Engineer: The target is a PTS sugar transporter from Eubacteriales, possibly a single domain of it: MREVYVNIGSVEKAKGLNGVLRKLEGDFDLVQGRATIDAKSFLGILSMDLSKSVKLIIHDSDSVDMTLLEEYMA

The starting binder is a nanobody: QVQLVESGGGLVQAGGSLRLSCAASGFLVSENLVGWYRQAPGKQRELVAAILGTGYTYYADFVKGRFTISRGNAKNTVYLQMNSLSVEDTAVYYCATLYRYPGETDAPMYWGQGTQVTVSS

Predicted complex (target, then binder):
Amino acid sequence: MREVYVNIGSVEKAKGLNGVLRKLEGDFDLVQGRATIDAKSFLGILSMDLSKSVKLIIHDSDSVDMTLLEEYMA
Amino acid sequence: QVQLVESGGGLVQAGGSLRLSCAASGFLVSENLVGWYRQAPGKQRELVAAILGTGYTYYADFVKGRFTISRGNAKNTVYLQMNSLSVEDTAVYYCATLYRYPGETDAPMYWGQGTQVTVSS
Repeated sequence: MREVYVNIGSVEKAKGLNGVLRKLEGDFDLVQGRATIDAKSFLGILSMDLSKSVKLIIHDSDSVDMTLLEEYMA
Repeated sequence: QVQLVESGGGLVQAGGSLRLSCAASGFLVSENLVGWYRQAPGKQRELVAAILGTGYTYYADFVKGRFTISRGNAKNTVYLQMNSLSVEDTAVYYCATLYRYPGETDAPMYWGQGTQVTVSS
């Protein structure tokens, strides 16, 4: 399991991040404050305050190519 | 308790229009996001449009300007105006929200029961 912080900032970047994660195997959560949502849910991503950084939890982190996420890293 | 009730579906000819309604209770549509999803037989549910608590609207690429999402705060209702319908728009349409009750950490999805939209040639 790995935790990283991401900056989304816009609906366009939310769509990009969601698209990347949906192509990957495994479970991904986004955490902001007390809320936890499934990062493969685009509506879930839109529910967050995108002007602030968000924690991404990668449950099966050994199988994930982190270079695919570099664009979004805080 | 969060509830969502869809209405306004039906049979319509290609090129026609329908207006779907999503009546919400247990939360305010003026403060919480509401999305419209659809599911055709044998396909996965897909997001069609959303309106955020801020009023920002999102549309899936396949909408191509044909649909408009809006809300009536006095009636606590979210609408989906669907124009220029084609057979490929035939599906059950669901409204949904993400809502976190005070004291909870999760914001699960709440779904309506769905309303059938059938577009005939």

How does it sit?

Analyst: The structures and outcomes here are all computed predictions, untested by experiment. Numbering runs sequentially along each chain, without an antibody scheme.

The nanobody covers a hydrophobic, helical patch. Its Leu33, Tyr37, Leu98 and Met109 gather around target Leu43, while its Leu47, Leu52, Tyr56 and Tyr58 spread over target Val11, Phe42 and Leu46. Framework Asp61 forms a salt bridge with target Lys15. In CDR3, Thr105 pairs backbones with target Thr36, and Arg100 lies near the target's similarly charged Arg34.

Engineer: Call the best design so far the template. What does the mutation p.Leu98Asp do in CDR3?

Analyst: It is predicted to weaken binding. The leucine rests against target Leu43 and Gly44, and with aspartate there is no reliable placement for the nanobody. Burying a charge there is probably costly.

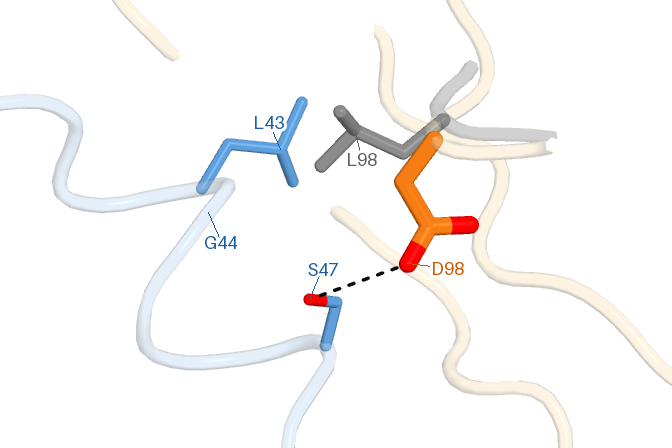
Binder p.Leu98Asp near target Leu43, Gly44 and Ser47, with the old side chain gray, the new one orange and target residues blue. Dashes in these pictures mark polar contacts in a single prediction; the text follows the consensus of the predictions, so the two can differ.

Engineer: And p.Gly35Glu/p.Tyr58Val?

Analyst: That candidate ranks worse. In the template, CDR1 Gly35 grazes target Leu43, and CDR2 Tyr58 covers target Val11, Phe42 and Leu46. The new pose is uncertain, and either the added charge or the missing ring could be responsible.

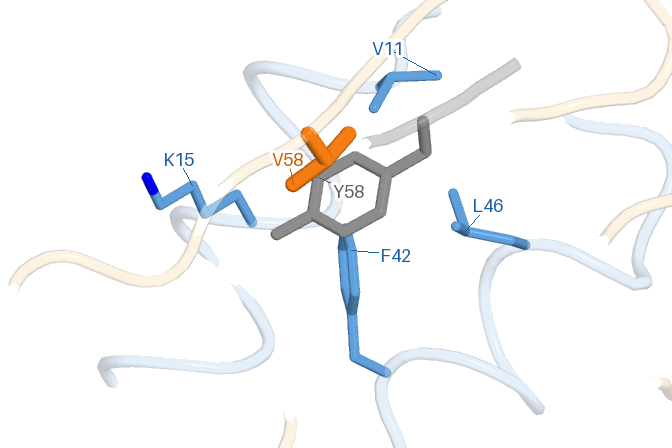
Binder p.Tyr58Val with target Val11, Lys15, Phe42 and Leu46.

Engineer: What about p.Leu98Phe/p.Gly103Arg?

Analyst: The pair is predicted to be neutral, so the template stays. Phenylalanine retains target Leu43 and Gly44 and reaches Ser47, while binder Arg103 makes a backbone hydrogen bond to target Arg34. Binder Tyr58 loses touch with target Leu46. New contacts need not bring a net gain.

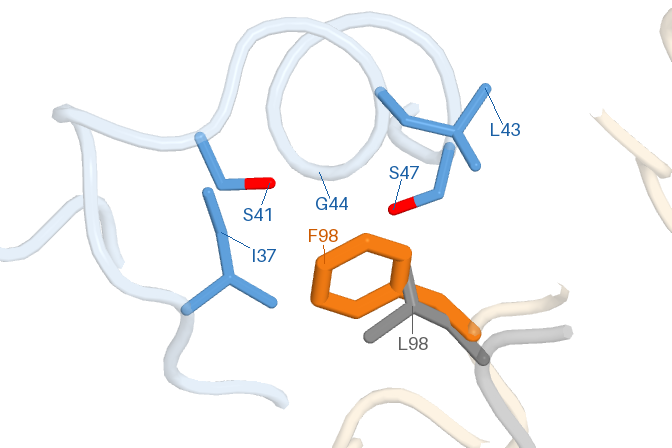
Binder p.Leu98Phe beside target Leu43, Gly44 and Ser47.

Engineer: How does p.Met109Phe fare, further along CDR3?

Analyst: It ranks about the same. The ring keeps methionine's hydrophobic contact with target Leu43 and adds Ser41, while binder Tyr58 again leaves target Leu46.

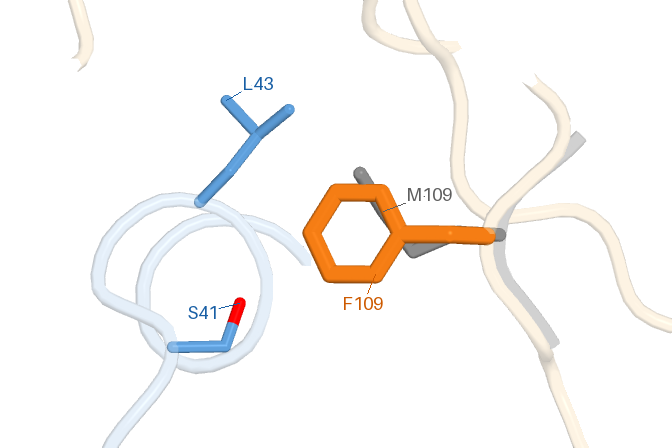
Binder p.Met109Phe with target Ser41 and Leu43.

Engineer: And p.Gly103Tyr?

Analyst: Predicted binding is essentially unchanged. Like glycine, tyrosine only brushes target Arg34, so its ring seems to find little to hold.

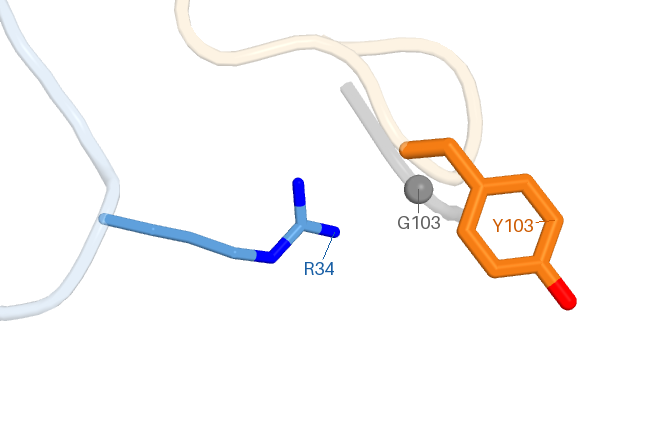
Binder p.Gly103Tyr near target Arg34.

Engineer: What happens with p.Leu33Gln/p.Met109Tyr?

Analyst: Together they are predicted to be deleterious. Both original side chains lie against target Leu43, and CDR1 Leu33 also meets target Ser47. No dependable pose emerges. Added polar groups may suit this patch poorly, but the pairing hides each mutation's share.

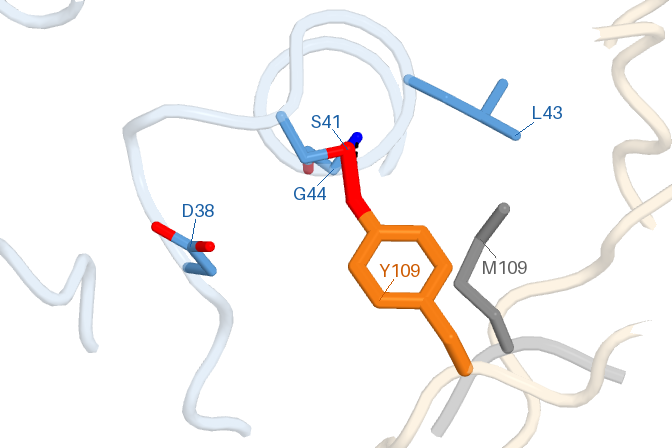
Binder p.Met109Tyr with target Asp38, Ser41, Leu43 and Gly44.

Engineer: What about p.Leu98Val?

Analyst: It is predicted to strengthen binding, and this candidate becomes the template. Valine keeps target Leu43 and Gly44 and adds Ser47. Binder Arg100 now rests on target Ala35, although binder Tyr58 loses target Leu46. A compact hydrophobic residue may let CDR3 settle closer than leucine or phenylalanine does, without aspartate's charge.

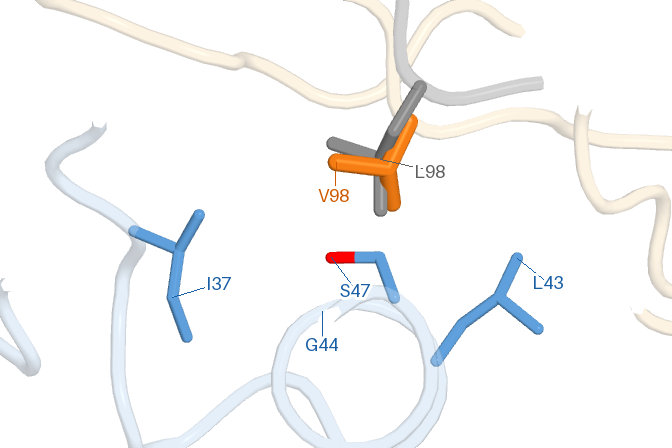
Binder p.Leu98Val beside target Ile37, Leu43, Gly44 and Ser47.

Engineer: And p.Met109Tyr alone, on this template?

Analyst: It ranks worse. Tyrosine keeps the contact with target Leu43 and hydrogen bonds to that residue's backbone and to Ser41. However, binder Ala107 loses the backbone hydrogen bond it makes with target Thr36 in the template. Since phenylalanine is tolerated on the earlier template, accommodating the hydroxyl may be what disturbs CDR3.

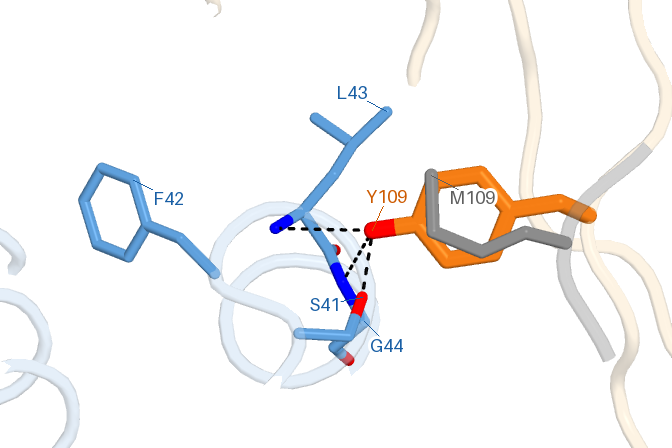
Binder p.Met109Tyr with target Ser41, Phe42, Leu43 and Gly44.

Engineer: How about p.Asp106Ser in CDR3?

Analyst: It is predicted to be neutral. Aspartate and serine both make only glancing contact with target Thr36.

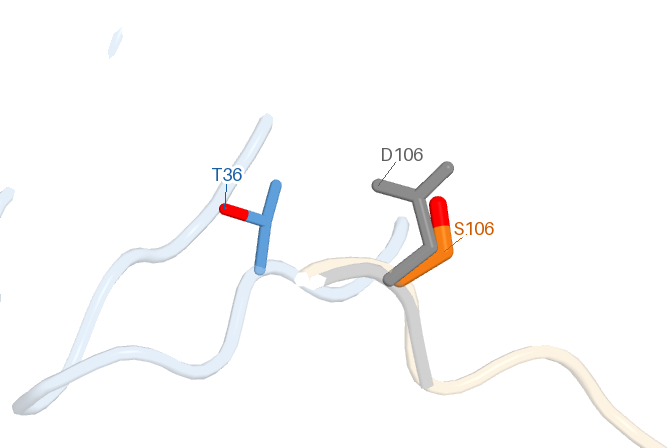
Binder p.Asp106Ser near target Thr36.

Engineer: And p.Asp106Asn?

Analyst: This ranks level with the template too. Asparagine likewise skims target Thr36, so simply removing the negative charge appears to matter little.

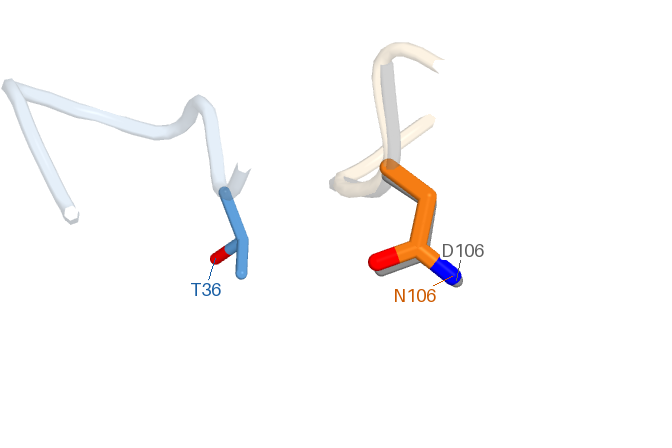
Binder p.Asp106Asn near target Thr36.

Engineer: What does p.Tyr58Asn/p.Thr97Ser do?

Analyst: It is predicted to weaken binding greatly, and the nanobody cannot be placed reliably. Binder Tyr58 covers target Val11 and Phe42, whereas CDR3 Thr97 hardly reaches target Leu43. Losing the aromatic ring is the likelier cause, though neither mutation is isolated.

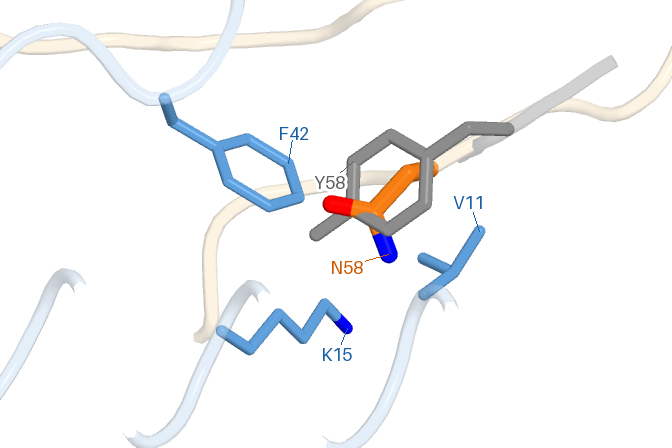
Binder p.Tyr58Asn with target Val11, Lys15 and Phe42.

Engineer: And p.Leu33Val/p.Gly53Lys?

Analyst: This candidate ranks far better and becomes the template. Valine meets target Leu43, Leu46 and Ser47, as leucine does in the preceding template. In CDR2, where glycine has no consistent contact, Lys53 hydrogen bonds to the backbone of target Ser47. A snugger hydrophobic fit and a polar anchor could both help, so the credit belongs to the pair.

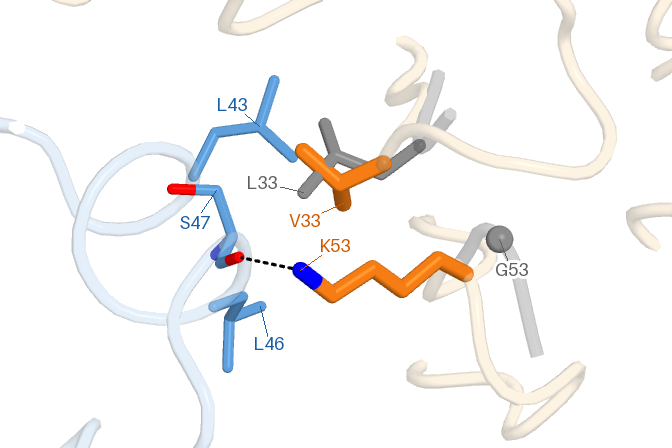
Binder p.Leu33Val/p.Gly53Lys with target Leu43, Leu46 and Ser47.

Engineer: What about neighbouring p.Leu52Ile?

Analyst: The mutation is predicted to be deleterious. Isoleucine still lies against target Leu46, but the bond from binder Lys53 to target Ser47 disappears. Branching nearer the backbone may shift CDR2, even with hydrophobicity preserved.

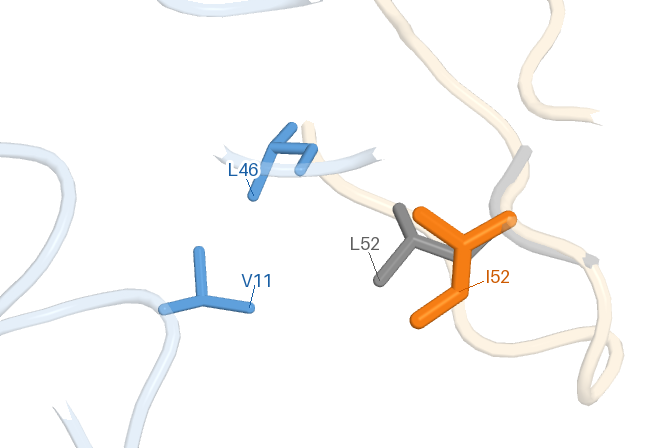
Binder p.Leu52Ile beside target Val11 and Leu46.

Engineer: How does p.Ala50Tyr/p.Tyr58His compare?

Analyst: It ranks far worse, with no trustworthy pose to inspect. Binder Ala50 sits just within reach of target Leu43 and Leu46, where tyrosine may not fit. The smaller, more polar histidine may also cover target Val11 and Phe42 less well.

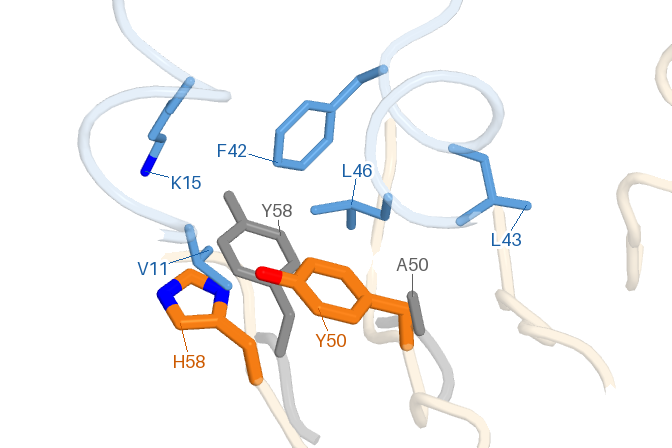
Binder p.Ala50Tyr/p.Tyr58His with target Val11, Phe42, Leu43 and Leu46.

Engineer: And p.Tyr58Met/p.Thr97Phe?

Analyst: Much weaker binding is predicted, and the arrangement is again unresolved. Methionine is hydrophobic but offers no flat ring to target Val11 and Phe42. Phenylalanine could also crowd a spot where threonine scarcely meets target Leu43.

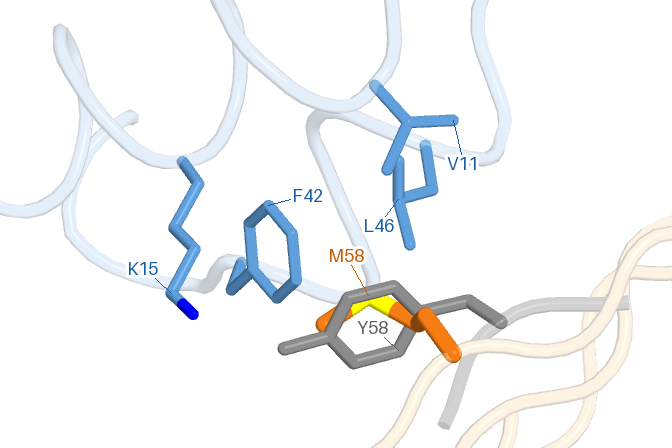
Binder p.Tyr58Met with target Val11, Lys15, Phe42 and Leu46.

Engineer: What about p.Asp106Arg?

Analyst: It is predicted to be beneficial and joins the template. Where aspartate only brushes target Thr36, arginine forms a salt bridge with target Asp29. As serine and asparagine make little difference here, the gain probably comes from a long, positive side chain reaching a partner.

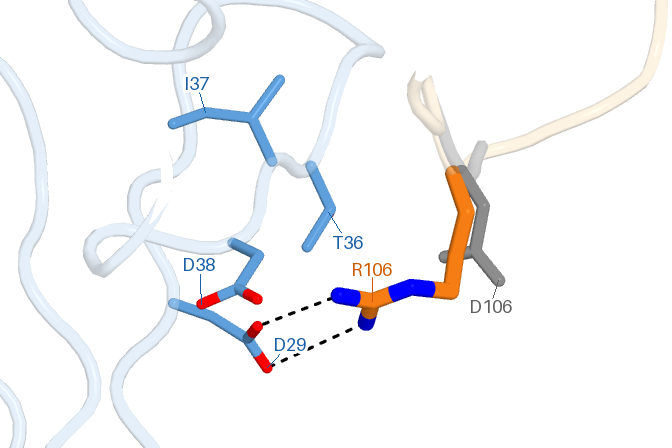
Binder p.Asp106Arg with target Asp29, Thr36, Ile37 and Asp38.

Engineer: And p.Leu52His/p.Thr97Leu?

Analyst: That pair ranks far worse. Histidine largely gives up the contact with target Leu46, and binder Lys53 loses its bond to target Ser47. Binder Leu97, like threonine, stays marginal to target Leu43. A new hydrogen bond between framework Gln44 and target Arg22 does not compensate. The contacts suggest a disturbed CDR2, but Leu97 may contribute.

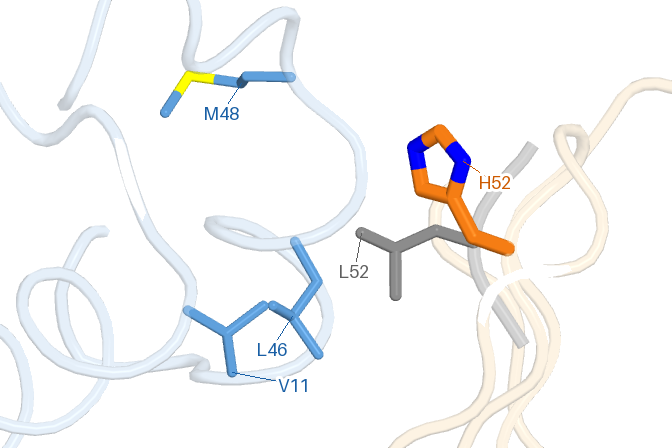
Binder p.Leu52His near target Val11, Leu46 and Met48.

Engineer: What does p.Thr105Tyr do?

Analyst: It is predicted to be neutral and is not carried forward. The hydrogen bond with target Thr36 persists, plausibly because it joins the backbones and needs neither side chain.

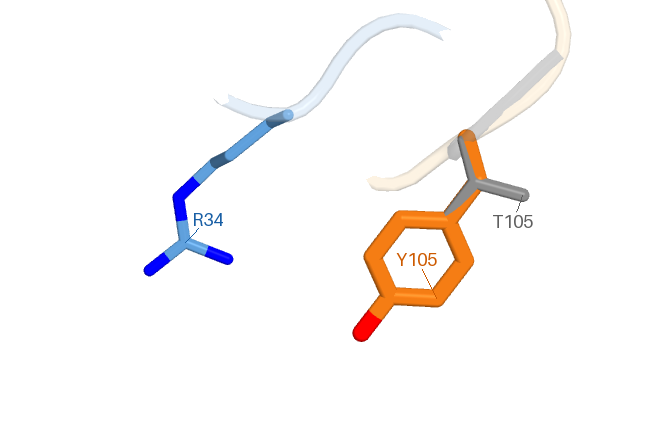
Binder p.Thr105Tyr near target Arg34.

Engineer: Which design is best overall?

Analyst: The one carrying p.Leu33Val/p.Gly53Lys/p.Leu98Val/p.Asp106Arg. It ranks far better than the start and has a confidently predicted interface: QVQLVESGGGLVQAGGSLRLSCAASGFLVSENVVGWYRQAPGKQRELVAAILKTGYTYYADFVKGRFTISRGNAKNTVYLQMNSLSVEDTAVYYCATVYRYPGETRAPMYWGQGTQVTVSS

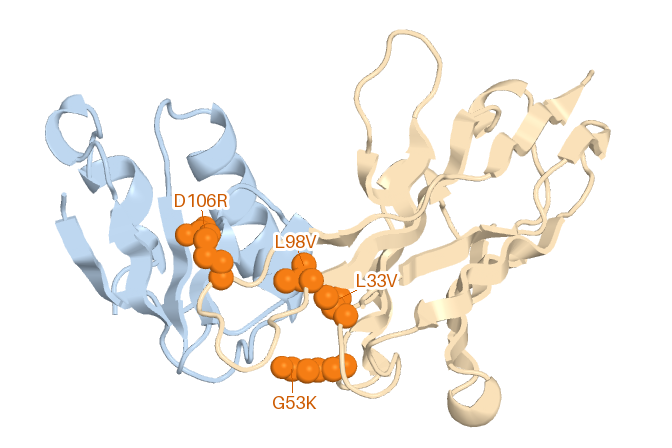
The whole final complex, with the target pale blue, the binder pale orange and side chains that differ from the start as orange spheres.

Engineer: So what does this target want from a binder?

Analyst: The predictions favor close hydrophobic cover of target Leu43, from compact valines at binder positions 33 and 98 alongside Tyr37 and Met109. They favor binder Leu52 against target Leu46, with binder Leu47, Tyr56 and Tyr58 over target Val11 and Phe42. Every candidate replacing Tyr58 ranks lower, although each carries another mutation.

Around that core, they favor polar links: binder Lys53 to the backbone of target Ser47, binder Asp61 to target Lys15, and binder Arg106 to target Asp29. The case for Lys53 and Val33 is a joint one. Binder positions 105 and 107 pair with the backbone of target Thr36, and positions 103 and 105 tolerate the replacements tried.

On the binder, the predictions argue against a negative charge at 98, tyrosine at 109 and even isoleucine at 52. Less certainly, since the evidence comes from paired mutations, they also discourage polar residues at 33 and 35 and extra bulk at 50 and 97.